Researcher: The target is a PemK/MazF family toxin from a type II toxin-antitoxin system in Actinomycetes, with this sequence: MIGGLHRGSVWVADFEPPIGRRPVVVLTRDAAIPVLTNVTVALITRSAVGSPAEVPLGAAEGLRQDCVANCDNIHTVAVRQLVSRVGELGPERLQRLAGAIRIALDV

The starting design is a 68-residue minibinder: MDEDDWWDLEDLLNAKNLKQFMKRFKRIFKKWLKRAIDAGDEEAVAEVIERMFEVLEYYYENKLRRER

The two are predicted to dock like this:
Amino acid sequence: MIGGLHRGSVWVADFEPPIGRRPVVVLTRDAAIPVLTNVTVALITRSAVGSPAEVPLGAAEGLRQDCVANCDNIHTVAVRQLVSRVGELGPERLQRLAGAIRIALDV
Amino acid sequence: MDEDDWWDLEDLLNAKNLKQFMKRFKRIFKKWLKRAIDAGDEEAVAEVIERMFEVLEYYYENKLRRER
């Protein structure tokens, strides 16, 4: 029944005002998630500039509108701030996510 | 929470000037208030009103910081 917290899962995160509740994709590796109180996420935005650090997302990931995971906009959030699950990235999108992170962080 | 609410807030916070901000603010909060009222949820109405003030305070502070 419960959608799992794993790398590539899409959640609504409850940020401090005025940002409030926003969709995010979890970046933290699966092995670390059970032992961490915080995870690393990329913000999902509707506005996009076509950067190689952006990963297109949409209906397949549980989002009604075309949007992007913006790997130039990374946050650390407490697991308790992830208040509802929206969906997840499939294998192809996960590969793109890994590439976008490498570009955003120059690694 | 409605996905449209996420994008409305993004649009509001990305407003370029006061005129655009006020147009978006009025549209968004009218929608949010109507939804809370239609649901008959007094706590939701109070929460929407509280959010209105939080966004106004943010805009004021952000504009003041930009002018410094």

How does it sit?

Modeller: All structures and outcomes here are model predictions, untested by experiment. On binder helix 1, Trp6 lies against target Val12, Pro23 and Leu63, and Trp7 against Pro23, Ile44 to Arg46, Gln65 and Cys67. Binder acids pair with target Arg22, Arg46 and Arg64. Binder Leu13 and helix 3 meet the target loop carrying Pro17 and Pro18.

Researcher: Do the binder replacements D4K, E10Q and L13K strengthen binding?

Modeller: No, predicted binding weakens, and the variant has no reliable pose. Binder Asp4 and Glu10 lose the charges that pair with target Arg64 and Arg22, and a lysine replaces the leucine against target Pro18. Added positive charge probably suits this arginine-rich surface poorly.

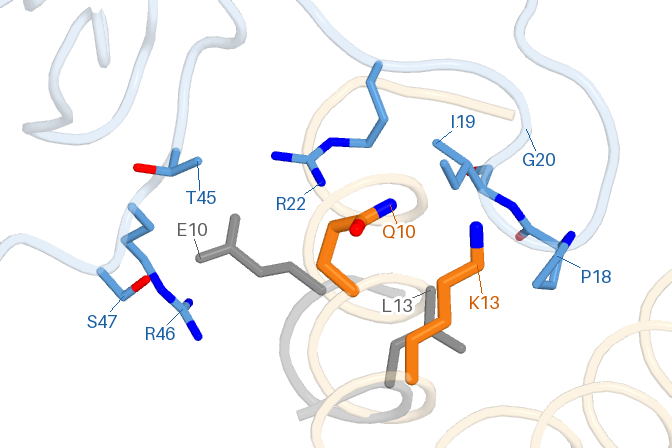
E10Q and L13K overlaid on the earlier pose near target Pro18, Arg22 and Arg46, with old side chains gray, new ones orange and target residues blue. Throughout, dashed lines are the polar contacts of just the one model drawn; some don't hold up in repeat predictions, and the text doesn't count them.

Researcher: How do E10V, D11E and N14L change binding?

Modeller: They erode it in the model, leaving the placement uncertain. Valine cannot make binder Glu10's side-chain hydrogen bonds to target Arg46 and Ser47, a plausible cause. However, binder Asp11, paired with target Arg46, lengthens too, and binder Asn14, at the interface rim, turns hydrophobic.

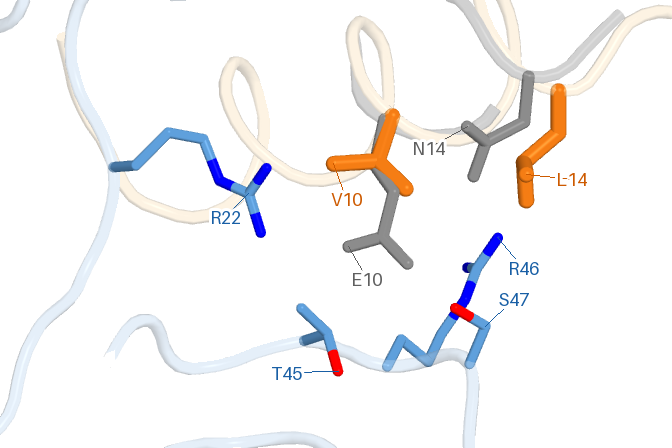
E10V and N14L overlaid on the earlier pose beside target Arg22, Arg46 and Ser47.

Researcher: In what direction, if any, would M1N, E3Q and R51Y move binding?

Modeller: Upward, by prediction, making this the current lead. Binder Arg51 had no steady contact, whereas tyrosine rests on target Pro17 and Gly20 and hydrogen-bonds to Pro18's backbone. Binder Gln3 bonds to the backbone of target Gly62 and Arg64, rather than Arg64 and Gln65. The new ring contact may outweigh binder Met1's lost packing on target Arg21.

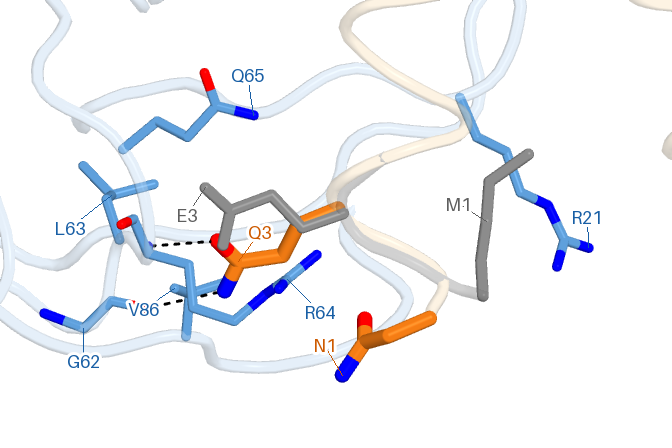
E3Q and M1N with target Arg21, Gly62 and Arg64.

Researcher: How would you describe the impact of D4A, E10F and Y51F?

Modeller: Strongly negative, the model suggests, with no dependable pose. They remove binder Asp4's salt bridge, Glu10's polar network and Tyr51's hydroxyl together, so the blame cannot be divided.

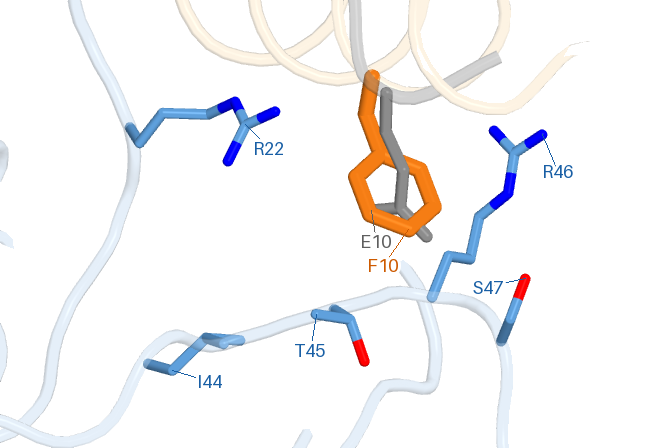
E10F beside target Arg22, Arg46 and Ser47.

Researcher: Would you expect D4Q, E54K and V55S to destabilise the complex?

Modeller: No, it is likely stabilised, and this becomes the current lead. Binder Gln4 trades the salt bridge with target Arg64 for a hydrogen bond to Gln65. Binder Lys54 extends that position's packing from target Pro17 to Pro18, which binder Ser55 grazes. Binder Glu10's bridge to target Arg22 and binder Tyr51's hydrogen bond disappear, so neither seems essential.

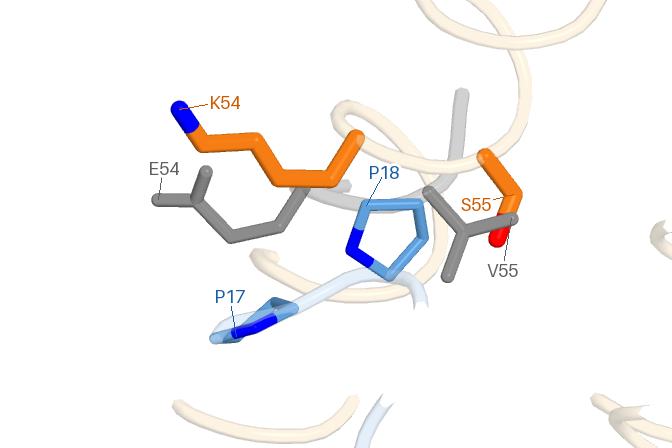
E54K and V55S with target Pro17 and Pro18.

Researcher: Do L9I and E10R bring stronger binding?

Modeller: No, computed binding weakens sharply. Binder Ile9, like the leucine, only brushes the target loop. Binder Arg10 loses glutamate's hydrogen bonds to target Arg46 and Ser47 and puts positive charge near target Arg22, making it the likelier culprit.

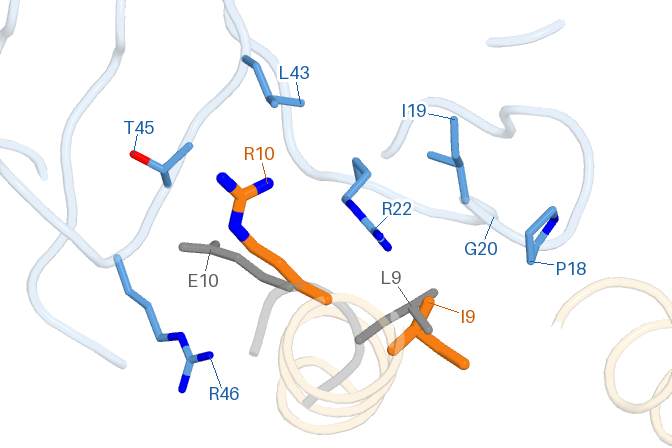
E10R and L9I with target Ile19, Arg22 and Arg46.

Researcher: What do N1M, Q3W and L9F do to binding?

Modeller: They erode it badly in the prediction, and no convincing pose emerges. Tryptophan cannot reproduce binder Gln3's amide contacts with the target backbone, and phenylalanine may crowd the target loop around Ile19.

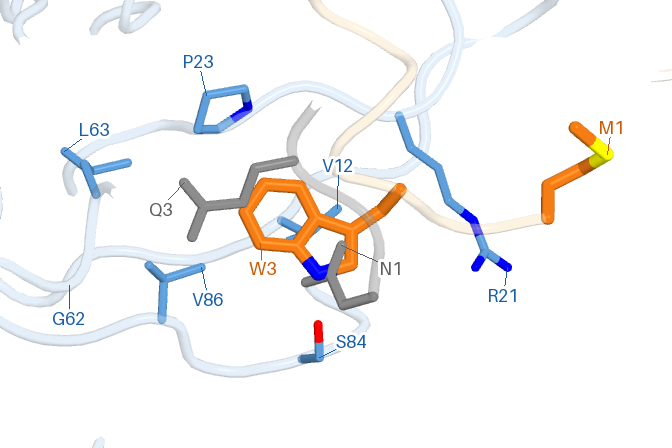
Q3W and N1M overlaid on the earlier pose near target Arg21, Gly62 and Leu63.

Researcher: Which way would D2N, W6R, W7Y and E50D move binding?

Modeller: Steeply downward in the model, with the pose unresolved. Binder Asp2 and Glu50 hardly reach the target, so I suspect the loss of the tryptophans. Arginine brings charge to the nonpolar patch of target Val12, Pro23 and Val86, and tyrosine offers less ring surface than binder Trp7.

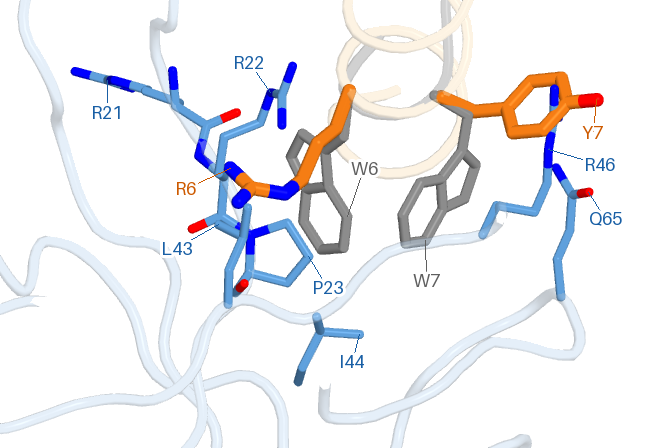
W6R and W7Y overlaid on the earlier pose near target Pro23, Ile44 and Arg46.

Researcher: What is the impact of Q4Y, E10R and S55K?

Modeller: Very negative, most likely, and the binder cannot be placed reliably. Binder position 4 loses the amide that bonds to target Gln65, position 55 grows beside target Pro18, and arginine again replaces Glu10 among target arginines.

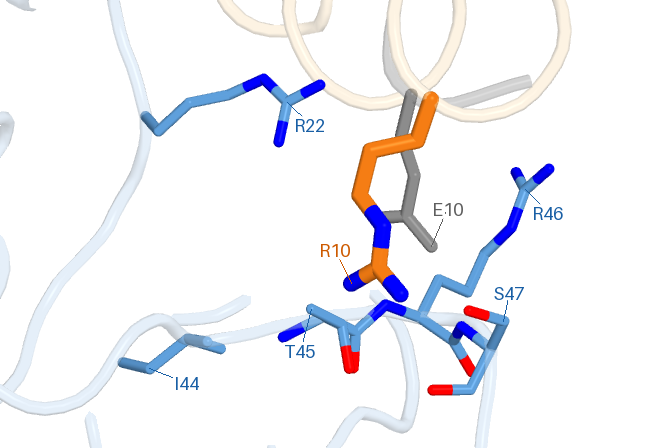
E10R overlaid on the earlier pose beside target Arg22, Arg46 and Ser47.

Researcher: Would W6I, W7N, L13W and S55Y destabilise the complex?

Modeller: Yes, severe destabilisation is predicted, without a trustworthy pose. Both binder tryptophans around target Pro23 shrink, while positions 13 and 55 grow beside target Pro18. Lost packing and crowding could both contribute.

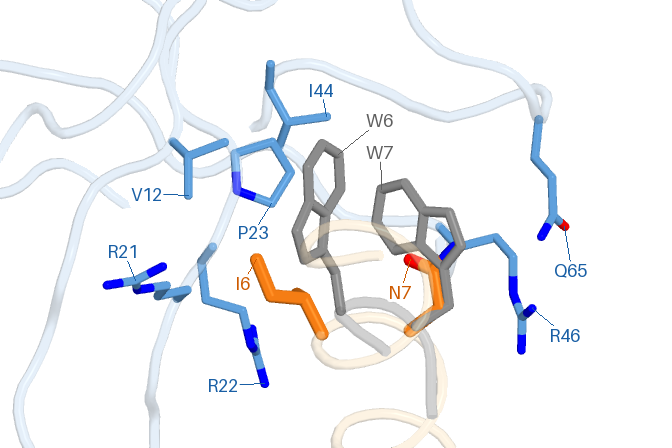
W7N and W6I overlaid on the earlier pose near target Val12, Pro23 and Ile44.

Researcher: Do D2E and E57K improve on the current lead?

Modeller: Yes, stronger binding is predicted, and both carry forward. Binder residue 2 shifts from grazing target Arg64 to grazing Val12, and residue 57 has no steady contact before or after. These contacts do not explain the gain.

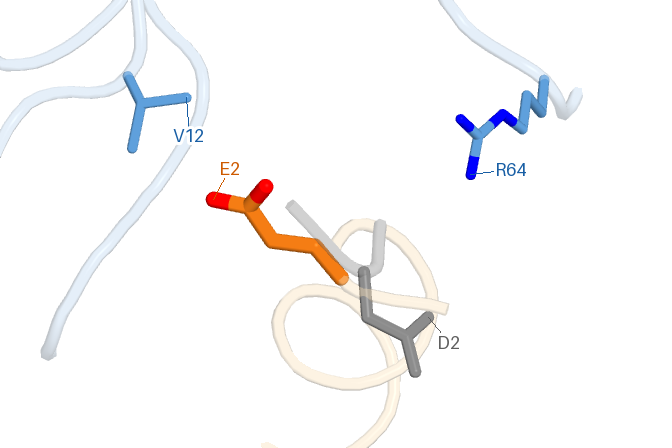
D2E with target Val12 and Arg64.

Researcher: How do Q3M, W6Y, L9F and K54M alter binding?

Modeller: They greatly erode modelled binding, and the pose becomes unreliable. Methionine lacks binder Gln3's hydrogen-bonding amide, and tyrosine may cover target Val12 and Pro23 less fully than tryptophan. Binder positions 9 and 54 also change along the target's proline loop, so no single cause stands out.

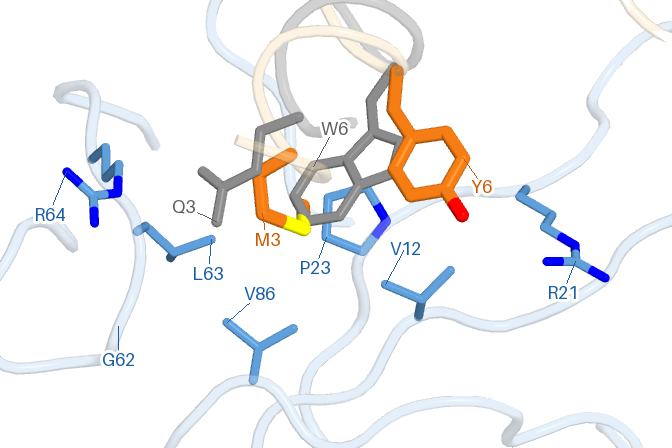
W6Y and Q3M with target Val12, Pro23 and Gly62.

Researcher: Where would E50M, F53Y, Y58W and K63V take binding?

Modeller: Upward, according to the model, giving a new current lead. Binder Met50 packs against target Pro17, which glutamate only skimmed, and binder Trp58 offers target Pro18 a larger ring. Nonpolar surface suits exposed prolines, which may explain the gain. Binder Lys54 also gains a salt bridge with target Glu16, while binder positions 53 and 63 still make no steady contact.

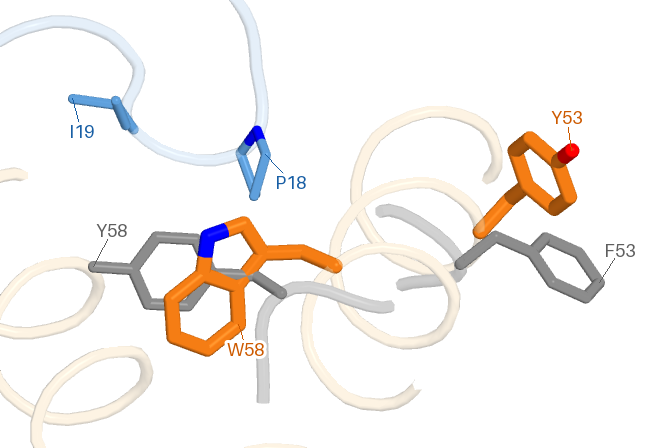
Y58W and F53Y with target Pro18 and Ile19.

Researcher: How would you rate the impact of W7Q and E10Y?

Modeller: Heavily negative, most likely, with no credible pose. Binder Trp7's broad ring and Glu10's hydrogen-bonding carboxylate both go, probably undoing the hold on target Ile44 to Ser47.

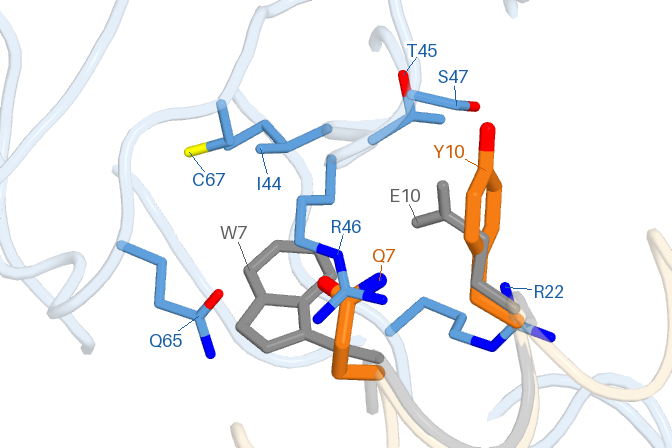
E10Y and W7Q overlaid on the earlier pose near target Ile44, Arg46 and Ser47.

Researcher: Would you expect N1M, E2D and L13F to destabilise the complex?

Modeller: Yes, markedly in the prediction, despite added contacts. Binder Met1 reaches target Arg21, binder Asp2 pairs with target Arg64, and binder Phe13 adds target Pro17 to leucine's contacts. Binder Glu10 gains salt bridges but loses its packing on target Thr45 and its bond to Arg46's backbone, and binder Gln4 releases target Gln65. Perhaps helix 1 is nudged out of its fit.

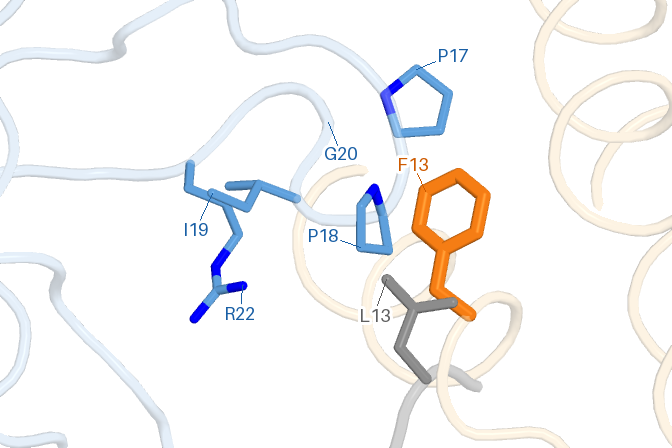
L13F with target Pro17, Pro18 and Ile19.

Researcher: Do L9F and W58Y yield stronger binding?

Modeller: No, predicted binding falls steeply. Binder Phe9 presses on target Gly20, Arg21 and Arg22, where leucine made only light contact, and binder Tyr58 stays on target Pro18. Binder Met50 loses its packing on target Pro17, suggesting that the extra bulk or the smaller ring disturbs the fit around this loop.

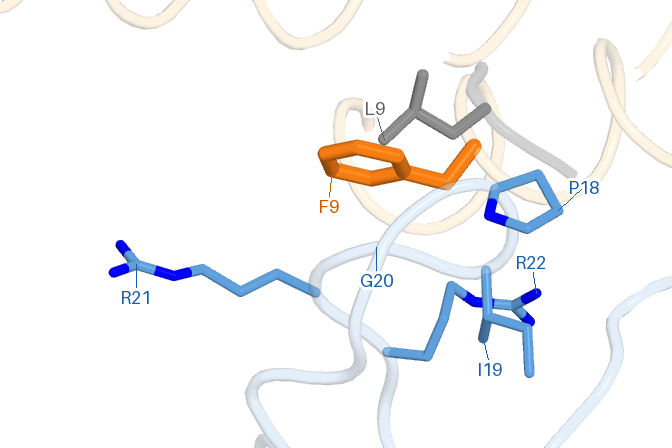
L9F with target Gly20, Arg21 and Arg22.

Researcher: Which design is best overall?

Modeller: The one combining M1N, D2E, E3Q, D4Q, E50M, R51Y, F53Y, E54K, V55S, E57K, Y58W and K63V. It has a confidently modelled interface and is predicted to bind far better than the start: NEQQDWWDLEDLLNAKNLKQFMKRFKRIFKKWLKRAIDAGDEEAVAEVIMYMYKSLKWYYENVLRRER

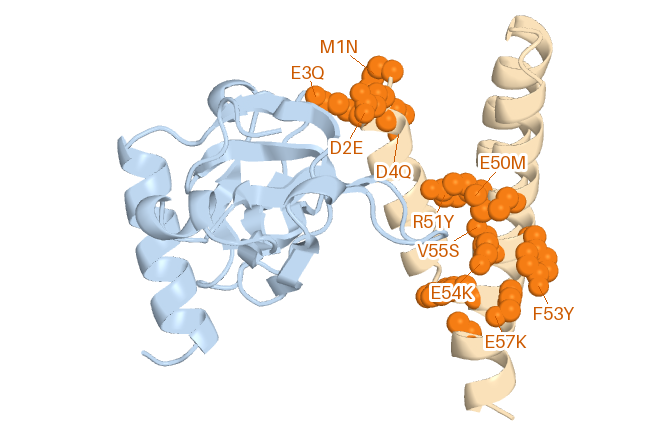
The final complex, with the target pale blue, the binder pale orange and side chains that differ from the start as orange spheres.

Researcher: What does this target want from a binder?

Modeller: Replacements came in groups, so individual roles are inferred. On helix 1, the predictions favor tryptophans at 6 and 7 around target Pro23, glutamate at 10 bonding to target Arg46 and Ser47, and aspartate at 11 pairing with target Arg46. Glutamines at 3 and 4 suit the target loop from Gly62 to Gln65, and leucines suit positions 9 and 13.

On helix 3, they favor covering target Pro17 and Pro18 with binder Met50, Tyr51, Lys54 and Trp58, the lysine also reaching target Glu16.

They argue against replacing either helix 1 tryptophan or binder Glu10, putting positive charge near target Arg22, or placing aromatic bulk at binder positions 9 and 13, even when it adds contacts.